Designing a Minibinder for the Sulfurtransferase TusA

The target is the sulfurtransferase TusA from Rhodobacterales: MDSVETIDATGLLCPLPVLKLRKRLKSLAPGDCIEMLADDPAAIVDVPHFCTEAGHELLAATEKSGVQVYIVRKAVADIPTP

The starting binder has 72 residues: SKYDILLYLADLYKYAREEVKKDPKKYRKAYLTVKKSTLNFLDEVIKDDEEEGEDKEVIEQLKEFKKFIKNN

A model of the two together, with the target as the first chain:
């Protein structure tokens, strides 16, 4: 079973978790997945908003023992900017 | 740039305001966190721009934006 790369963004506050996620997604190939851990109360709006704006797919959003877990898939096609 | 981060936070703030209207119990804490983060960062940018002698019109626009966020 292949592992998914994990970013630990716990202890970081908005907008830092998403900025860290964005930086790591730049180094991934289209269609690759990444996992991010966060405990920022804002992440439940910050992460979905970022994914929608950047064209990435939010595959999962769960919470376990106070830590939120997000699975994001990097866009597989160019998304036209406005 | 610090203005790019502000624009991101402003857009996120607008998004969070709409989500809290739809489901206040789920999103209230997230909304308040975004609001606080945006106000804190805005205070830092205003302070930096005043110390650096930035254009007075730019500083006044930032202060008006801060007032808008505090009241909404």
């Amino acid at each position: 079973m292949d592992s998914v790369e994990t970013i630990d963004a716990t202890g970081l506050l908005c907008p830092l978790p998403v900025l860290k996620l964005r930086k790591r997604l730049k180094s991934l190939a289209p269609g690759d997945c990444i996992e991010m851990l966060a405990d920022d109360p804002a992440a439940i709006v910050d992460v979905p908003h970022f994914c929608t704006e950047a064209g990435h797919e939010l595959l999962a959003a769960t919470e376990k023992s106070g830590v939120q877990v997000y699975i994001v898939r990097k866009a597989v096609a160019d998304i036209p900017t406005p | 740039s610090k203005y790019d981060i502000l624009l991101y936070l402003a857009d996120l703030y607008k998004y969070a305001r709409e989500e809290v209207k739809k489901d206040p119990k789920k999103y209230r804490k997230a909304y308040l966190t975004v609001k606080k983060s945006t106000l804190n960062f805005l205070d830092e940018v205003i302070k930096d721009d005043e110390e650096e002698g930035e254009d007075k019109e730019v500083i006044e626009q930032l202060k008006e934006f801060k007032k808008f966020i505090k009241n909404n």

All structures and effects on binding described here come from computation, not from experiment.

The first trial combines D11P, in the binder's first helix, with T33S, in its second, and ranks lower than the starting design. Binder D11 rests against target H49 and hydrogen bonds to it, whereas proline only grazes that residue. At position 33, serine trades threonine's contact with target P41 for a hydrogen bond to target D40. Proline is the likelier culprit, since it also lacks the backbone NH that helps hold a helix together, but this trial cannot separate the mutations. The starting design remains the parent, the best design so far and the basis for the next trial.

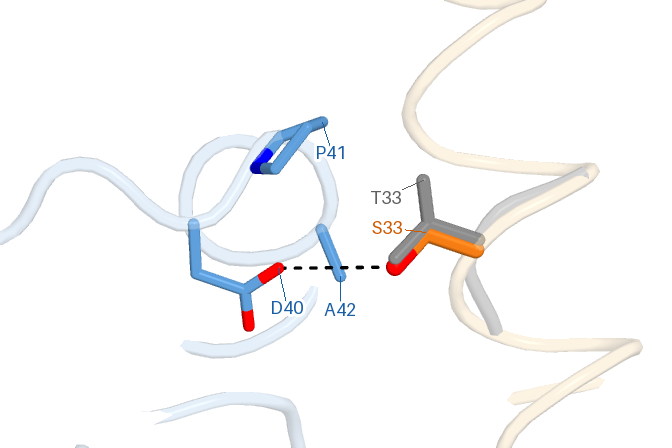
T33S beside target D40, P41 and A42, with the old side chain in gray, the new one in orange and target residues in blue. The close-ups each come from a single predicted structure, whose polar contacts are dashed; the text counts only contacts that most of the models share.

Trial 2 makes A30I in the second helix, and the variant is predicted to bind much more weakly. The methyl group of binder A30 lies against target I44 and V45. With isoleucine there, the binder cannot be placed reliably on the target. Although the neighbors are hydrophobic, they may leave no room for a branched side chain.

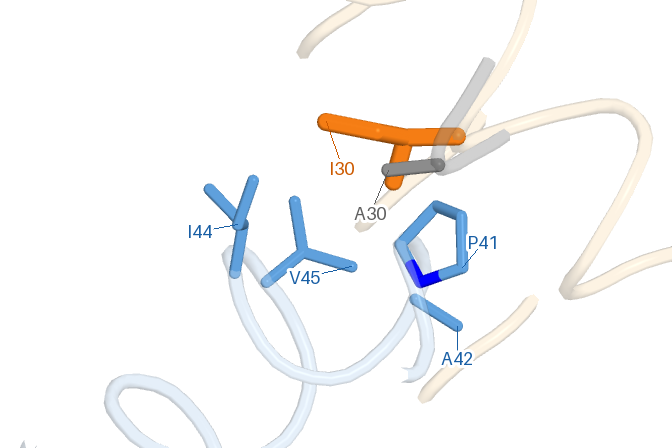
A30I with target P41, A42, I44 and V45.

In trial 3, L12Q and K29P together come out far behind in the prediction. In the parent, L12 of the first helix nestles among target V45, D46 and H49, while K29 of the second leans on target P41. The variant yields no dependable model of the complex. Glutamine makes a packed position polar and proline may distort the second helix, so either could be responsible.

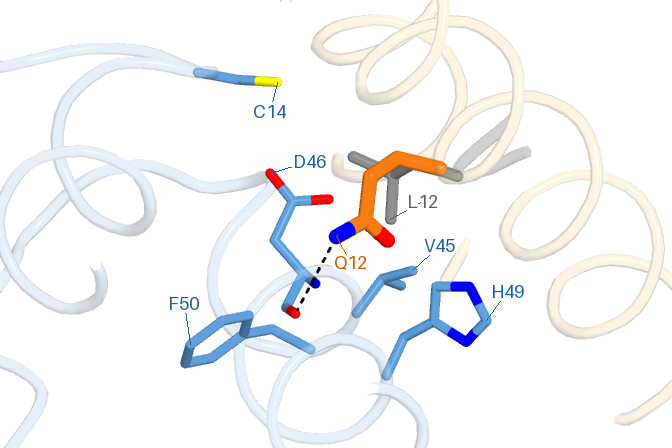
L12Q with target C14, V45, D46, H49 and F50.

Trial 4 tests T33S alone, which is predicted to be harmless but no improvement. Serine again keeps the contact with target A42 and exchanges packing on P41 for a hydrogen bond to D40. Binder Y8 and V34 also pick up contacts, to no net benefit, and the parent stays. This result points to D11P as the source of the loss in trial 1.

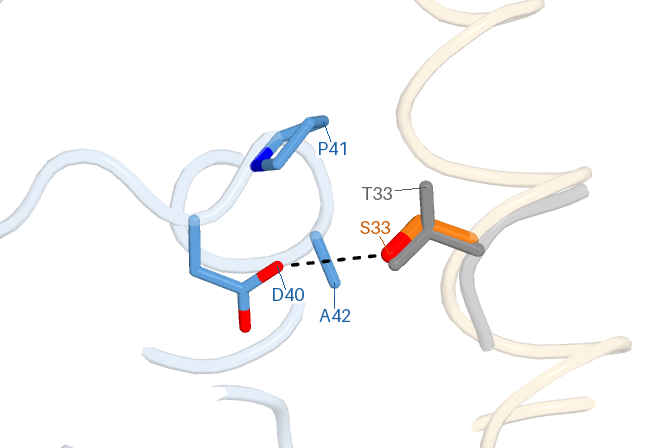
T33S with target D40, P41 and A42.

D11S, in trial 5, is expected to enhance affinity. Binder D11 sits near target E53, and both carry negative charge. Serine is neutral and still hydrogen bonds to target H49. Nearby, binder Y8 gains contact with target V18 and H49 and a hydrogen bond to the backbone of target D46. Relief of repulsion is a plausible cause. Proline removes the charge too, but serine does so while preserving the hydrogen bond and an ordinary backbone. The D11S design becomes the parent.

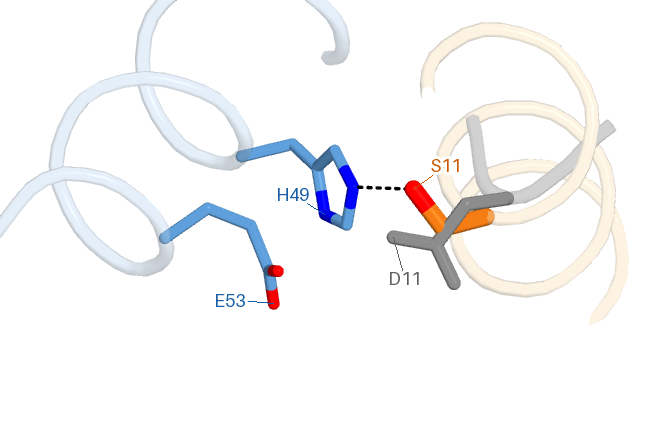
D11S with target H49 and E53.

Trial 6 applies A30I to the new parent and ranks far lower. Here the contacts can be examined: isoleucine reaches target P41 and A42 as well as I44 and V45. Around it, however, binder A16, Y27 and K29 lose touch with target V45, I44 and P41, respectively. The larger side chain appears to wedge the surfaces apart, showing how a residue can gain contacts at the expense of the interface as a whole.

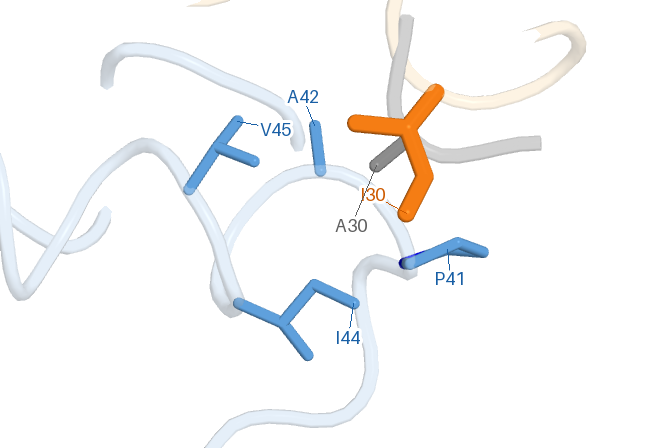
A30I beside target P41, A42, I44 and V45.

Trial 7 pairs D43N in the binder's second helix with K70L in its third, and ranks level with the parent. Neither position has lasting contact with the target before or after mutation, which probably explains why removing these charges matters so little. The pair is not kept.

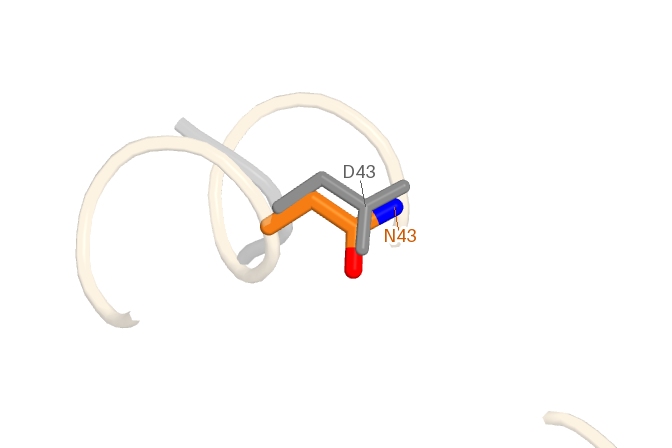
D43N, with no target residue near enough to be drawn.

A30I and T33S, combined in trial 8, are expected to reduce affinity sharply. Binder I30 presses on target P41, I44 and V45, and binder A16, Y27 and K29 lose the same contacts as in trial 6. Binder S33 now only brushes target D40 and A42. Trimming the side chain one helical turn away evidently does not make room for isoleucine.

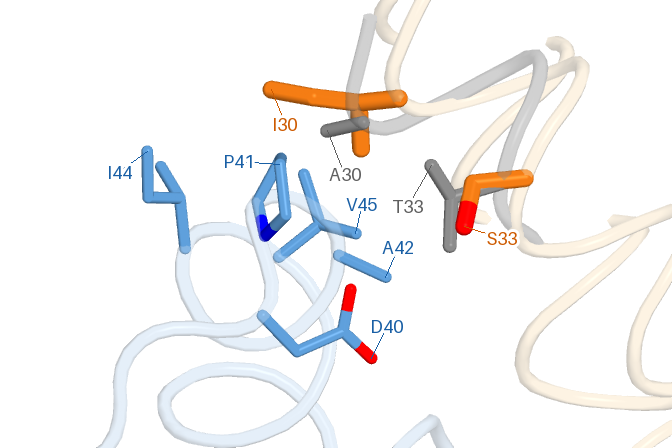
A30I and T33S with target D40, P41, A42, I44 and V45.

In trial 9, T33S with K36R leaves predicted binding about the same. Binder S33 hydrogen bonds to target D40 and stays against A42, while binder A16 slips away from target V45. Position 36, further along the second helix, keeps its positive charge and forms no consistent contact as either lysine or arginine. The parent still carries only D11S.

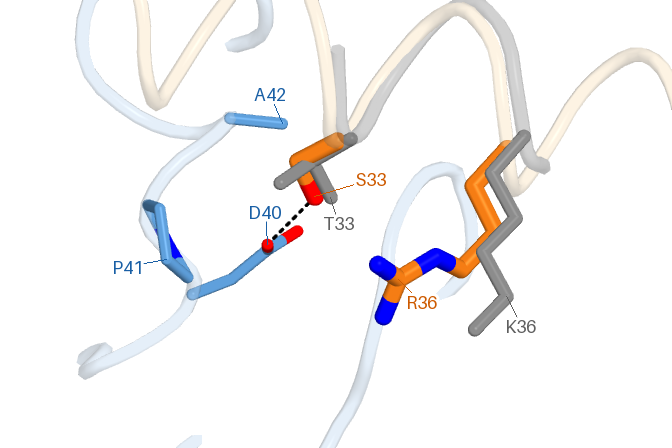
T33S and K36R with target D40, P41 and A42.

Trial 10 introduces A16I in the first helix, a mutation predicted to be harmful. Both alanine and isoleucine touch target V45, so the visible differences lie elsewhere. The backbone hydrogen bond linking binder L12 to target H49 disappears, and binder K29 and A30 part from target P41 and V45, respectively. As at position 30, extra bulk seems to disturb the seating of the helices.

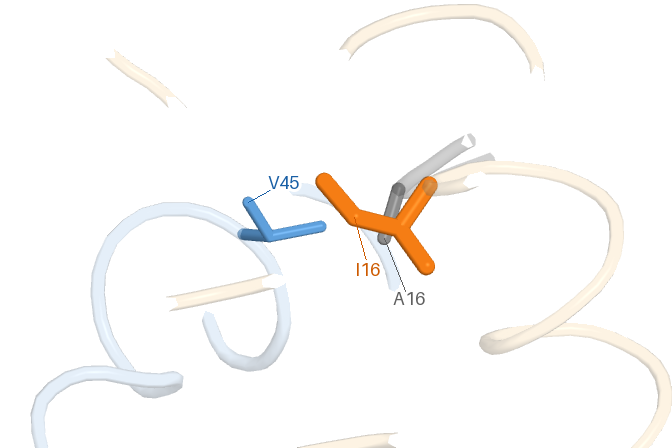
A16I with target V45.

With L12H, trial 11 comes out far behind in the prediction. Histidine hydrogen bonds to target D46 and reaches F50, but gives up leucine's contact with V45 and the backbone hydrogen bond with H49. Binder Y8 also loses its hydrogen bonds to target D46 and its packing on H49. New contacts from binder Y8 to target L19 and from binder V34 to target A42 do not compensate. Histidine may both fit the hydrophobic surface poorly and displace Y8 from its polar partner.

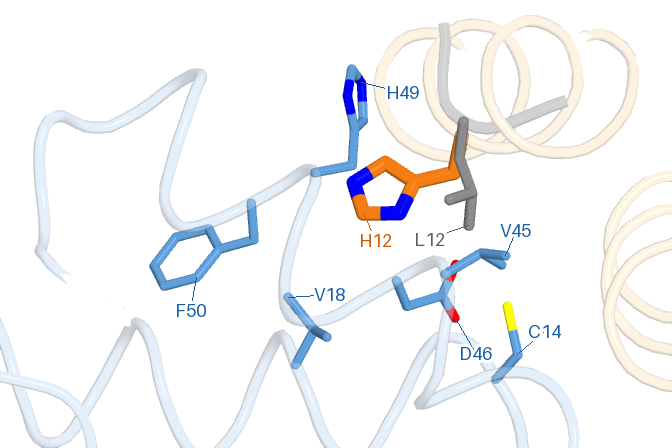
L12H with target C14, V18, V45, D46, H49 and F50.

Q61G, the mutation in trial 12, is predicted to be harmless. This position in the binder's third helix does not engage the target with either residue. Glycine generally weakens helices, but no cost shows here, and a new contact between binder V34 and target C14 brings no evident gain. The parent is unchanged.

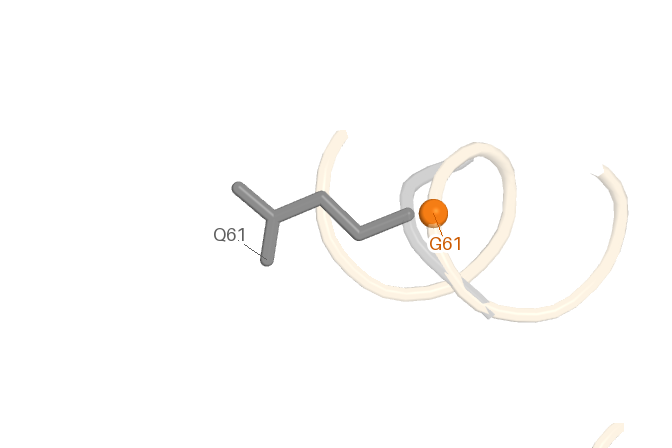
Q61G, with no target residue close enough to appear.

Trial 13 combines Y8F and L12R and is predicted to bind far more weakly. In the parent, Y8 of the first helix lies against target P15, V18, H49 and F50, and hydrogen bonds to both the side chain and backbone of D46. The variant has no trustworthy bound arrangement to compare. Phenylalanine lacks tyrosine's hydroxyl, and arginine puts a long, charged side chain where leucine meets target V45. Either could account for the loss, and the nearby negative charge of target D46 does not rescue the pair.

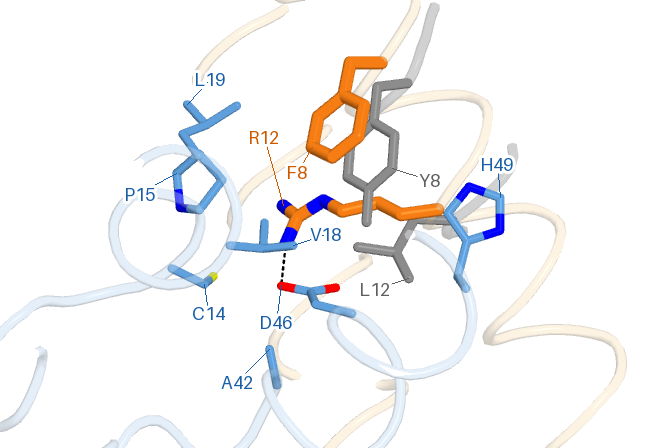
Y8F and L12R with target C14, P15, V18, L19, A42, D46 and H49.

Trial 14 combines T33S and V34Y in the second helix and is predicted to bind more tightly. Where binder T33 touches only target A42, serine also meets P41 and hydrogen bonds to D40. Binder Y34 merely skims target C14 and A42, much as valine does. Binder A30 loses contact with target V45, and binder S37 loses its hydrogen bond to the backbone of target C14. Since T33S brings no gain in trials 4 and 9, tyrosine probably contributes, but it is not tested alone and the contacts do not explain the improvement. Both mutations join D11S in the new parent.

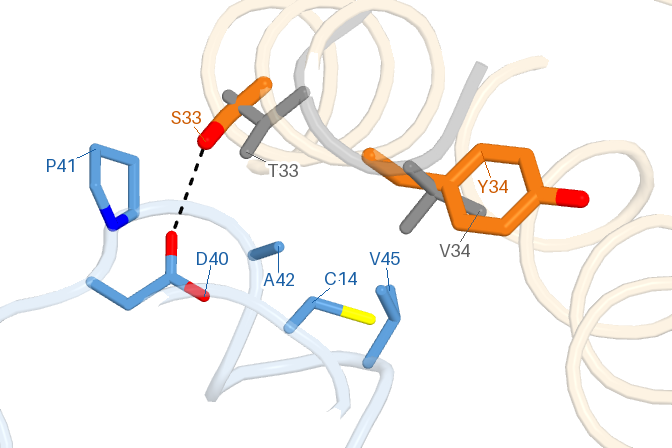
T33S and V34Y with target C14, D40, P41, A42 and V45.

Y8S and S33M, in trial 15, rank far lower than this parent, and the binder's placement becomes uncertain. Serine at position 8 is too short to replace a ring that spans target P15, V18, H49 and F50. Methionine at position 33 adds bulk beside target P41 and A42 and removes the hydroxyl that bonds to D40. Both are plausible causes, and their shares are unknown.

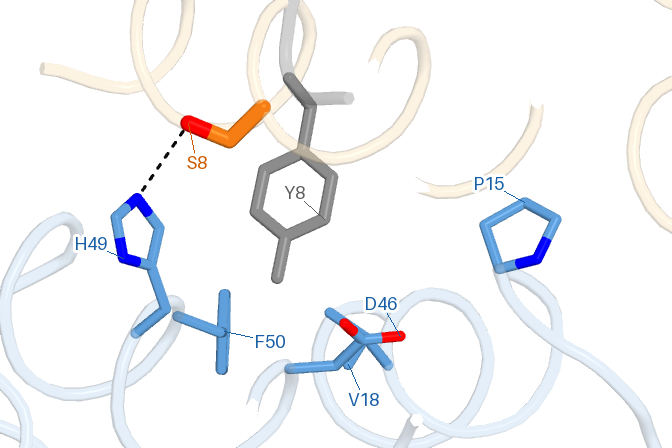
Y8S with target P15, V18, D46, H49 and F50.

Trial 16 makes A16G, which is expected to reduce affinity greatly. Glycine removes the methyl group that binder A16 sets against target V45, and no convincing complex emerges. Lost packing and a more flexible first helix may both contribute. Taken with A16I, this suggests that the position needs a side chain, but a small one.

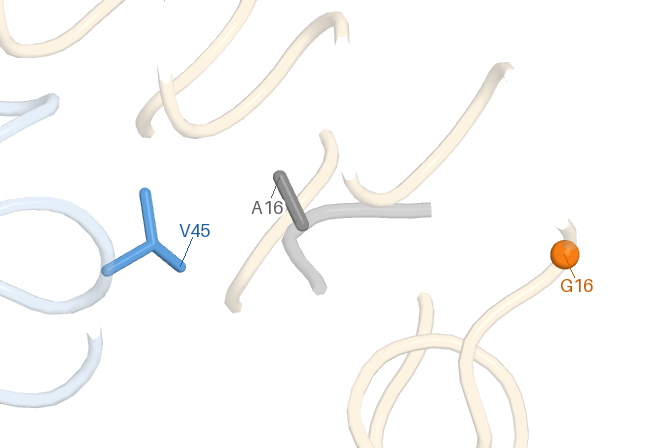
A16G beside target V45, with the variant laid onto the parent's pose.

In trial 17, L12D with A16V is predicted to be very harmful. Both original residues lie against target V45, and the variant finds no well-defined binding position. Aspartate would replace leucine's hydrophobic contact with a negative charge beside target D46, while valine adds branching where isoleucine is already unfavorable. The trial does not distinguish these effects.

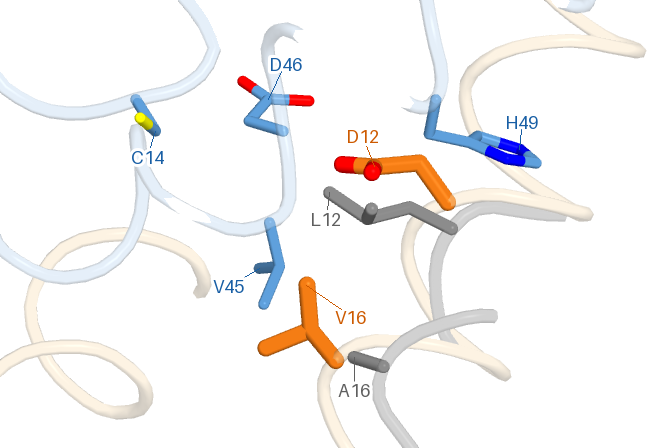
L12D and A16V with target C14, V45, D46 and H49.

Trial 18 introduces S37W in the second helix and comes out far behind in the prediction. Binder S37 sits against C14 in a loop of the target. The variant's contacts cannot be modelled with confidence, but a reasonable inference is that tryptophan's large ring does not fit between helix and loop. The parent stands.

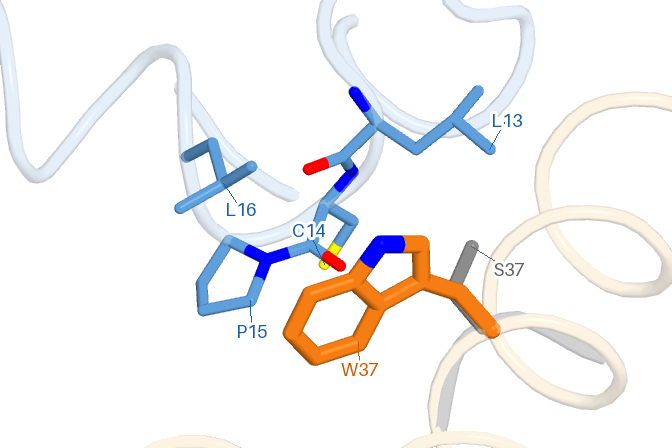
S37W beside target L13, C14, P15 and L16, with the variant laid onto the parent's pose.

The best design overall is that of trial 14, which carries D11S, T33S and V34Y. It ranks far higher than the starting design, and its interface is predicted with confidence.

Its sequence is: SKYDILLYLASLYKYAREEVKKDPKKYRKAYLSYKKSTLNFLDEVIKDDEEEGEDKEVIEQLKEFKKFIKNN

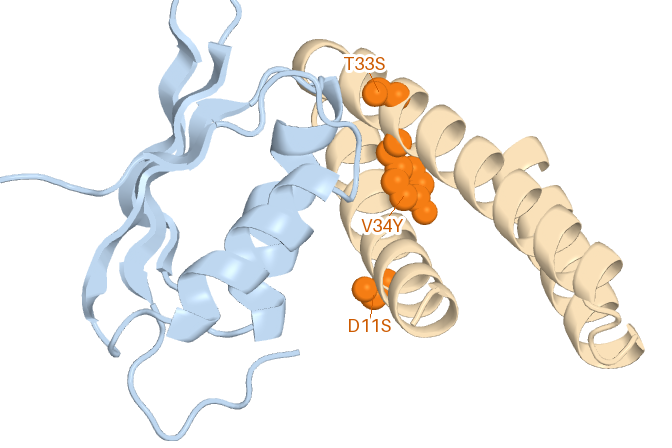
The whole final complex, with the target in pale blue, the binder in pale orange and side chains that differ from the start as orange spheres.

Against TusA, the predictions favor a binder whose first two helices fit closely over the target's helical surface from P41 to F50 and the neighboring loop at C14 and P15. Binder positions 8 and 12 appear to carry the center of the interface. Tyrosine at 8 offers both a broad ring and hydrogen bonding to target D46, although it is only ever replaced alongside another mutation. Leucine at 12 covers target V45, D46 and H49, and every variant with a polar or charged replacement ranks far lower. Around them, binder I5 and L9 supply hydrophobic contact with target L19 and P15, and binder Y15 and Y27 help enclose target V45.

Where the surfaces approach closely, the predictions favor small side chains on the binder: alanine at 16 and 30, and serine at 37. Position 11 is best served by a neutral hydrogen-bonding partner for target H49, such as serine. Position 33 accepts serine or threonine, and serine there is favored in combination with tyrosine at 34. The features to avoid are added bulk at 16, 30 or 37, glycine at 16, negative charge facing target E53, and probably proline within the contacting helices. The mutations tried away from the interface make little predicted difference.